# Tuning a nanobody against a UPF0033 domain-containing protein

The target, a UPF0033 domain-containing protein: MVDSSSPLNGVRGKAEQAHRIVDCIGLYCPVPVLNTRQEMDKLAVGEILEVLADDPAAEEDLKAWAKRSGQRILETETTGEGMRFLIKKQK

The starting binder, a 121-residue nanobody (VHH): EVQLVESGGRLVRTGGSLRLSCAASGRSISNFVMGWFRQAPGKEREVVAAIEGDGGETWHADFVKGRFTISRDNAKNTVYLQMNSLKPEDTAVYYCAAFKGTSTGKVKTYWGQGTQVTVSS

Predicted starting complex, target first:
Amino acid sequence: MVDSSSPLNGVRGKAEQAHRIVDCIGLYCPVPVLNTRQEMDKLAVGEILEVLADDPAAEEDLKAWAKRSGQRILETETTGEGMRFLIKKQK
Amino acid sequence: EVQLVESGGRLVRTGGSLRLSCAASGRSISNFVMGWFRQAPGKEREVVAAIEGDGGETWHADFVKGRFTISRDNAKNTVYLQMNSLKPEDTAVYYCAAFKGTSTGKVKTYWGQGTQVTVSS
């Protein structure tokens, strides 16, 4: 359905897909961000890490880390278990 | 399997210094994220400091910045917490923890049994 009611006009394609996952549900600051850094170091530039966390501080920590390190957060999503992040390795 | 044993906790006066050790056995911890946590009576356990396995990047909680330093010696399979300028509010049981990402992505956690630090006025 590509008619005038389509919400996809002007929106990029499907959501990005992760190359690696780090599941930090049940872990608290700074453990999620430290494990994220360690797993990101295993990726090649352009690859995507999925991060799961339920610590309320993790969103701020990951955003600050991504900004500081030059990595790009592609998606941030609230889930039934907590938060889900897709982070692209830029460098 | 990793076993963690903390040592070095004791009574010290305000302003004093203390170094805690966390000896690991069972396997090498060189690629684990390691952390020091503490729990004071009637309070929840809180993170004090953490260190990455590779590269050795460190993190310290704001309430200990400039006073405590986490470090590791992978040849001895041991993590340390150097504690300077101690205050009575640093009184707590200090725990060592190890974190390892698994093939499913889940981060597995190992805990030590703790060592008591008491800071008197």

The site on the target combines a strand (I21 to D23), loop residues (C24, I25, L27, C29, P30) and a helical surface (V31, L34, N35, R37, Q38, E39, D41, W65, R68). Numbering runs sequentially along each chain, without an antibody scheme.

All structures and outcomes here are computed, not measured. Each variant is made from and compared with the baseline, the best design so far. The first baseline is the starting nanobody, which has no reliably predicted position on the target.

## V33->T

This mutation trades a methyl group for a hydroxyl in the binder's CDR1, where the valine's contacts cannot be assigned. Carrying V33->T, the modelled complex appears less stable than the baseline. Its placement is still uncertain, so no contact explains the decline.

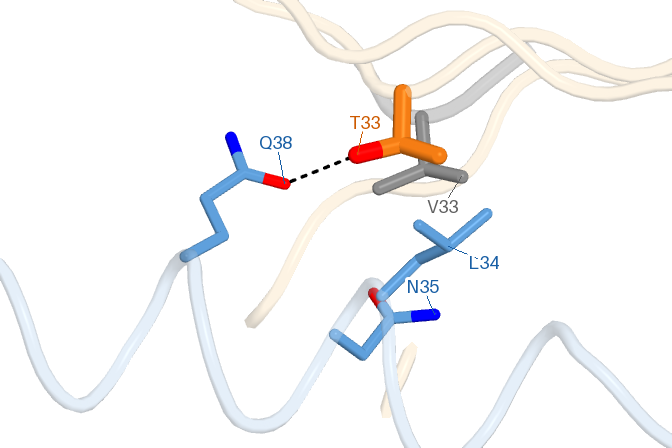
Binder mutation V33->T, with the old side chain in gray, the new one in orange and target L34, N35 and Q38 in blue. These views use one predicted model apiece and draw its polar contacts as dashes; some don't hold up in repeat predictions, and the text doesn't count them.

## G105->W

A bulky tryptophan replaces binder G105 in CDR3, whose partners are likewise unknown. The predicted effect on binding is unfavorable. Losing glycine's flexibility may matter, but there is no dependable docking to check that against.

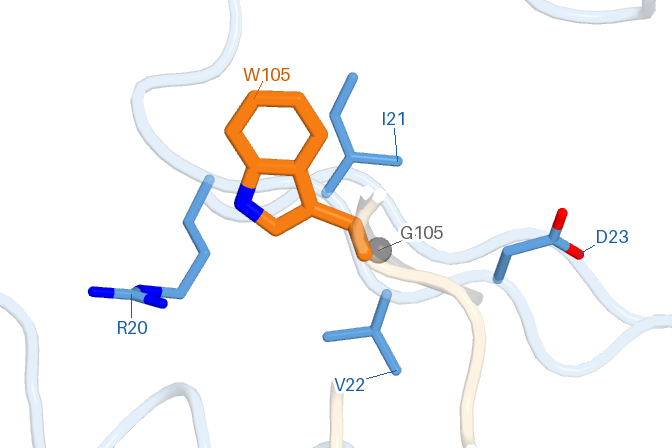
Binder mutation G105->W beside target R20, I21, V22 and D23.

## E52->R

This mutation reverses the charge of binder E52 in CDR2, another residue without assignable contacts. The variant is predicted to bind far more tightly than the baseline, and takes its place.

The nanobody now docks convincingly. R52 lies against target L34, R37 and Q38 and forms a salt bridge with target D41, although it sits close to the positive charge of R37. Glutamate may have been repelled by D41, so removing it could matter as much as adding arginine.

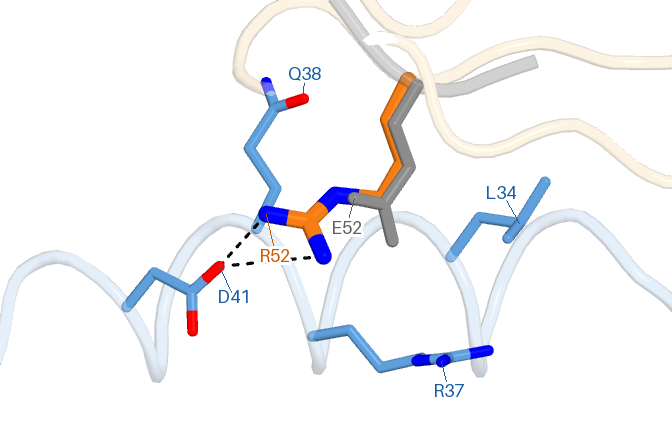
Binder mutation E52->R among target L34, R37, Q38 and D41.

## W59->M

Binder W59 in CDR2 rests on target P30 and here becomes methionine. In this variant, predicted recognition of the target is far poorer than in the baseline. The complex loses its defined arrangement. Aromatic rings stack well on proline, and a flexible methionine probably cannot supply the same broad face.

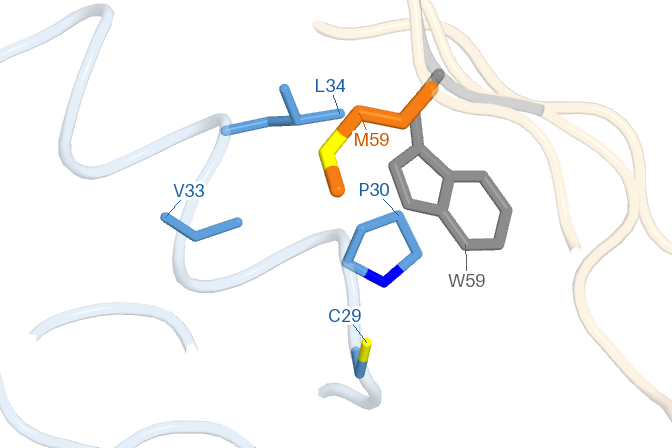
Binder mutation W59->M near target C29, P30, V33 and L34.

## G53->S

Binder G53 in CDR2 hydrogen-bonds through its backbone to target Q38. With serine here, the modelled complex appears less stable than the baseline.

S53 keeps that bond and adds another to Q38, while binder E57 and W59 gain contact with target L34 and C29, respectively. These gains do not explain the result, a reminder that added contacts need not improve a design.

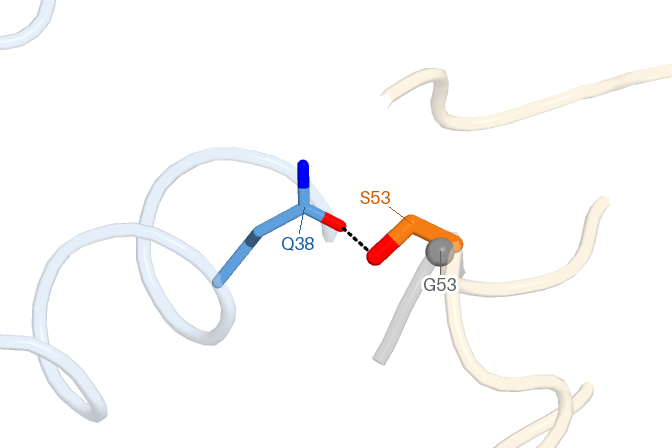
Binder mutation G53->S beside target Q38.

## G53->H and E57->D

Histidine replaces binder G53, the backbone partner of target Q38, and aspartate replaces binder E57, which forms a salt bridge from CDR2 to target R37. The computed effect is strongly unfavorable for binding, and no trustworthy binding mode remains. The shorter acid may fall short of R37, or histidine may disturb the loop, but the pair does not separate these possibilities.

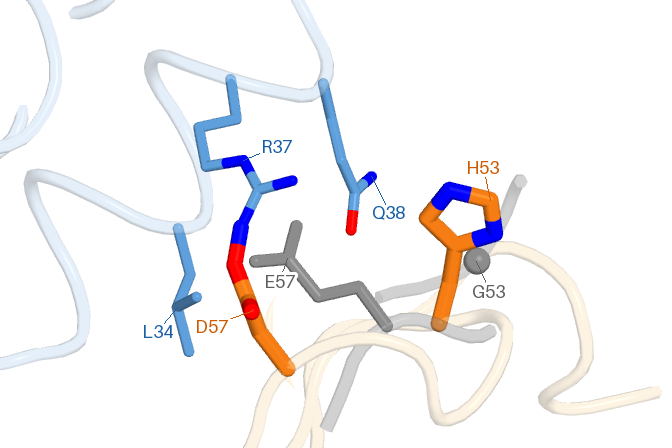
Binder mutations G53->H and E57->D with target L34, R37 and Q38.

## R52->Y

Tyrosine replaces binder R52, which contacts target L34, R37 and Q38 and pairs with D41. This variant is expected to bind less tightly than the baseline.

Y52 still leans on L34 and R37 but gives up Q38 and the salt bridge. Binder E57 gains packing against target R37, while binder V33 loses it against target N35. The rigid ring may fit this spot less well.

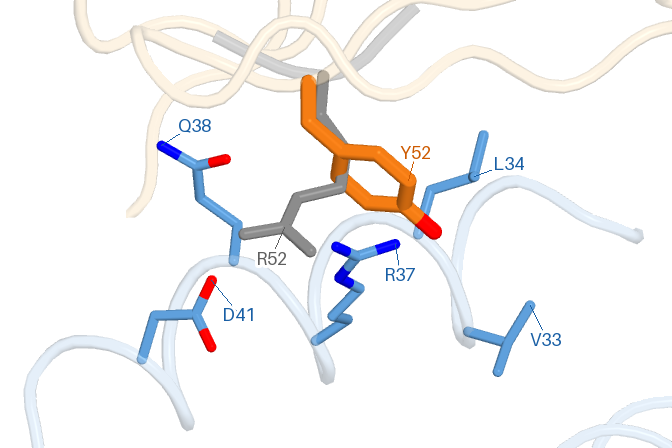
Binder mutation R52->Y among target V33, L34, R37, Q38 and D41.

## V33->G

In the baseline, binder V33 nestles against target L34 and N35, and glycine removes its side chain. Modelled recognition of the target is far poorer, and the nanobody cannot be placed reliably. Together with the earlier threonine variant, this suggests that the position needs valine's nonpolar bulk.

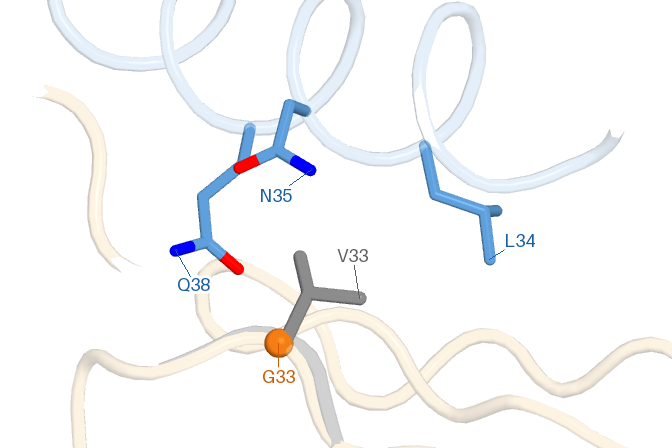
Binder mutation V33->G, laid onto the baseline's pose, with target L34, N35 and Q38.

## N31->D and V107->I

Binder N31 in CDR1 makes a backbone hydrogen bond to target Q38. Binder V107 in CDR3 pairs backbone to backbone with target D23 and touches L27 and N35. Carrying N31->D and V107->I, the predicted complex appears about as stable as the baseline, and neither mutation is kept.

D31 retains the Q38 bond, plausibly because it needs no particular side chain. I107 preserves the packing but lacks the D23 bond.

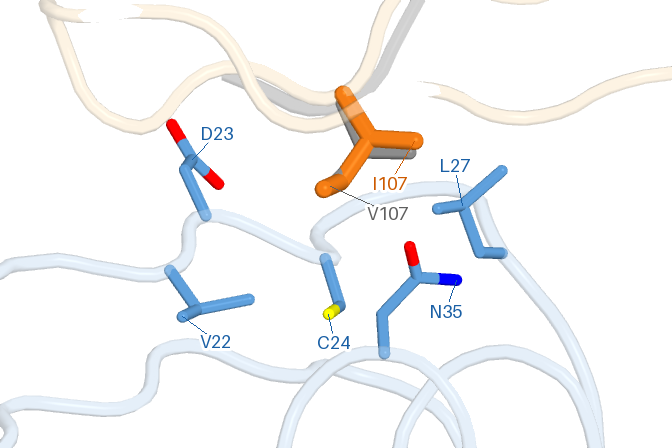
Binder mutation V107->I with target V22, D23, C24, L27 and N35.

## D54->Y and V107->N

Binder D54 in CDR2, which only grazes target Q38, becomes tyrosine. Binder V107, the partner of target D23, L27 and N35, becomes asparagine. The predicted effect on binding is strongly unfavorable, leaving no credible docking. A polar amide beside L27 is a plausible cause, but the large tyrosine or the lost charge could also be responsible.

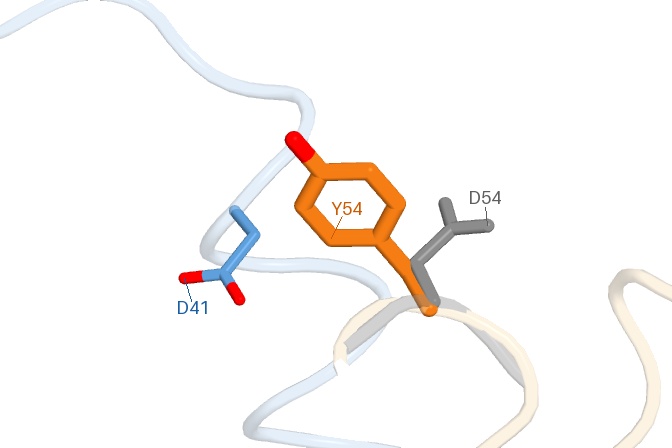
Binder mutation D54->Y, laid onto the baseline's pose, with target D41.

## R52->P and G53->R

Proline replaces binder R52, with its contacts to target L34, R37, Q38 and D41, while arginine replaces binder G53, which bonds to Q38. The variant is predicted to bind about as tightly as the baseline, which stays.

P52 merely brushes R37, and R53 lies against Q38. The salt bridge to D41 therefore seems dispensable, though one mutation may be compensating for the other.

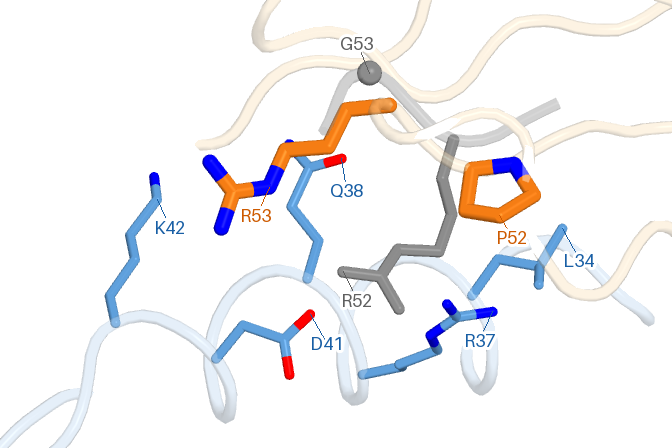
Binder mutations R52->P and G53->R with target L34, R37, Q38, D41 and K42.

## G105->I

Binder G105 shares a main-chain hydrogen bond with target D23 in the baseline. With isoleucine here, computed recognition of the target is far poorer, and the binding mode becomes uncertain. Since tryptophan also does poorly, the loop may need glycine's small size or backbone freedom to approach the target strand.

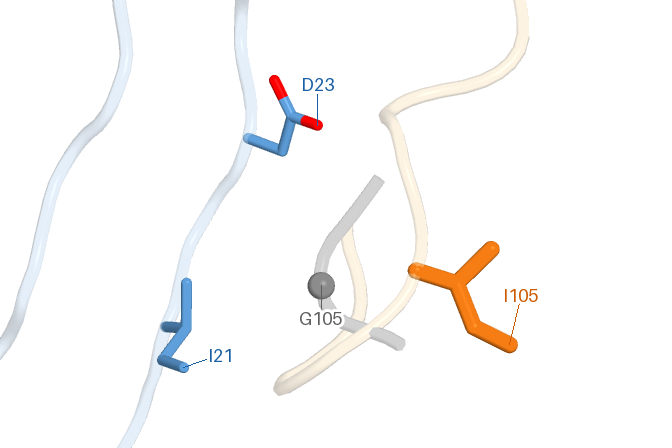
Binder mutation G105->I beside target I21 and D23.

## F99->V

Binder F99 in CDR3 covers target L27 and V31. Carrying F99->V, the modelled complex appears far less stable than the baseline and has no well-defined geometry. Valine is also hydrophobic, but probably too short to span this patch.

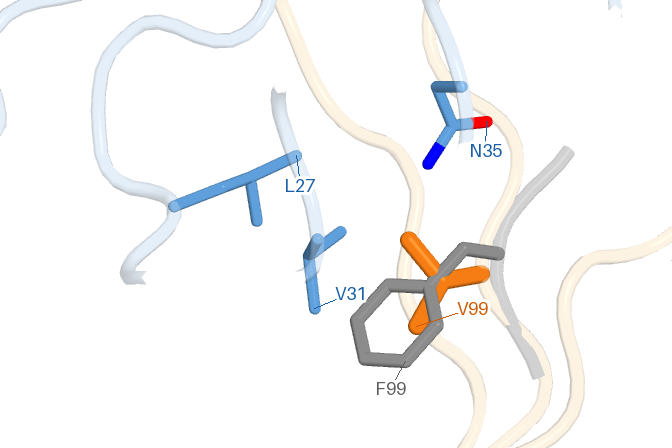
Binder mutation F99->V, laid onto the baseline's pose, with target L27, V31 and N35.

## E57->K

Lysine reverses the charge of binder E57, the salt-bridge partner of target R37. The expected effect is strongly unfavorable for binding, and the nanobody no longer docks convincingly. Attraction has likely turned into repulsion. The earlier variant containing E57->D hints that reach matters too, without isolating it.

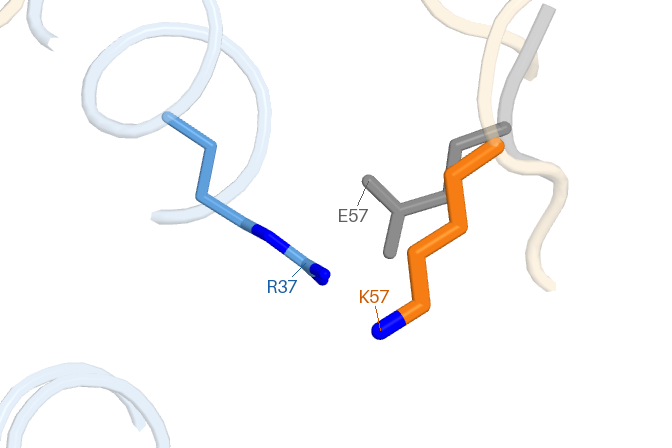
Binder mutation E57->K, laid onto the baseline's pose, with target R37.

## R52->T

A small, polar threonine replaces binder R52, which pairs with target D41 and presses against L34, Q38 and the like-charged R37. This variant is predicted to bind far more tightly and becomes the baseline.

T52 keeps the L34 contact and hydrogen-bonds to R37. Binder D54 gains a salt bridge with R37, despite nearing the negative charge of D41, and binder E57 settles against L34. The likely benefit is that R37 loses a repelling neighbor and gains complementary partners.

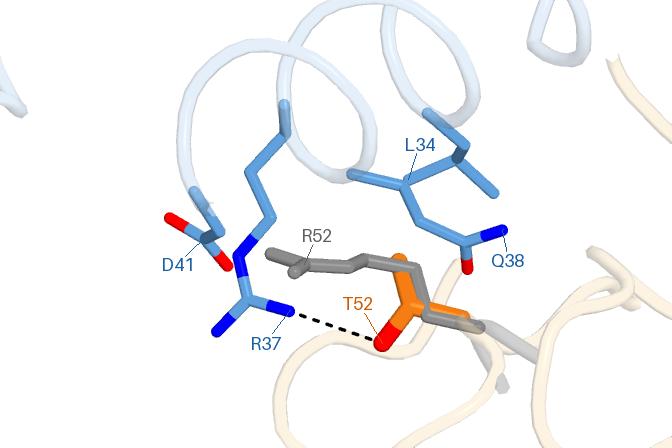
Binder mutation R52->T among target L34, R37, Q38 and D41.

## G56->Q

Binder G56 in CDR2 makes only glancing contact with target R37. In the G56->Q variant, predicted recognition is about equal to that of the baseline, so glycine stays. Q56 also just skims R37, suggesting that the added side chain contributes little at this edge.

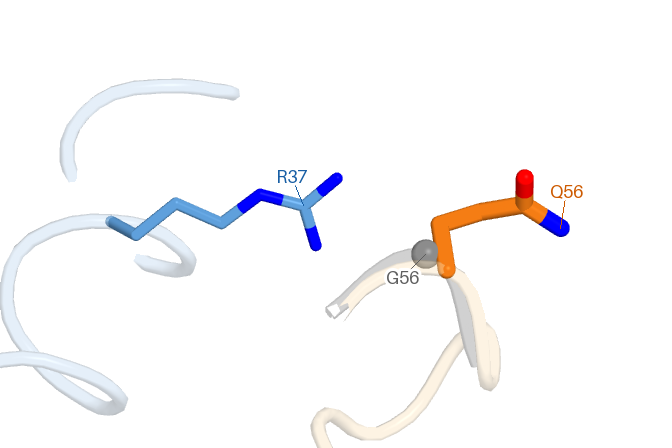
Binder mutation G56->Q near target R37.

## K100->L and G101->T

In the binder's CDR3, leucine replaces K100, which has no consistent target contact, and threonine replaces G101, which lightly touches target N35 and E39. Carrying both, the modelled complex appears more stable than the baseline, and both are kept.

L100 only brushes N35, whereas T101 fits against target V22 and E39 and hydrogen-bonds to N35. Binder F99 also gains a backbone hydrogen bond to N35. Fuller engagement of that residue may explain the gain, but neither mutation is tested alone.

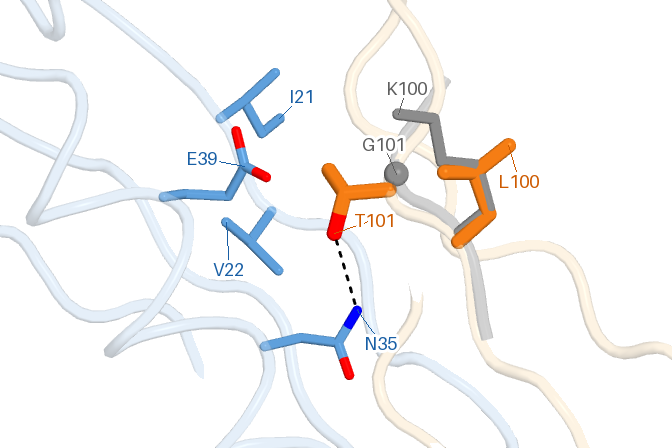
Binder mutations K100->L and G101->T with target I21, V22, N35 and E39.

## The design with E52->T, K100->L and G101->T

The best design overall: EVQLVESGGRLVRTGGSLRLSCAASGRSISNFVMGWFRQAPGKEREVVAAITGDGGETWHADFVKGRFTISRDNAKNTVYLQMNSLKPEDTAVYYCAAFLTTSTGKVKTYWGQGTQVTVSS

It has a confidently modelled interface and is predicted to bind far better than the starting nanobody.

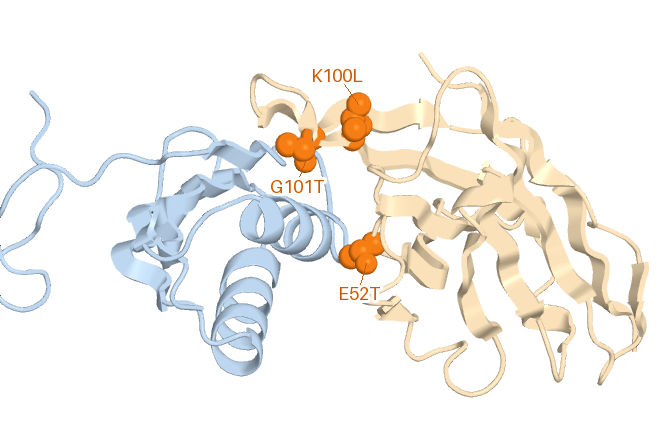
The whole final complex, with the target in pale blue, the binder in pale orange and the side chains changed by E52->T, K100->L and G101->T as orange spheres.

## What this target wants from a binder

The predictions favor nonpolar cover for the target's hydrophobic patch. In the final complex, binder V33 meets target L34 and N35, F99 meets target V31, W59 meets target C29 and P30, and framework V47 also meets P30. Valine at 33 and aromatic rings at 59 and 99 outperform the replacements tried.

Around target R37, the models favor a small hydrogen-bonding residue at binder position 52, with acids nearby. Binder D54 pairs with R37, while E57 pairs with target R68 in the final complex. In CDR3, they favor leucine and threonine together at 100 and 101, beside target N35.

Backbone hydrogen bonds complete the interface, from binder N31 and G53 to target Q38 and from binder G105 and V107 to target D23, which binder K106 also touches. Glycine is the safest choice at 53 and 105, and a branched nonpolar residue appears to suit 107.

The predictions argue against glutamate at binder position 52, a positive charge at 57, bulk at 105, and smaller or more polar side chains over the hydrophobic patch.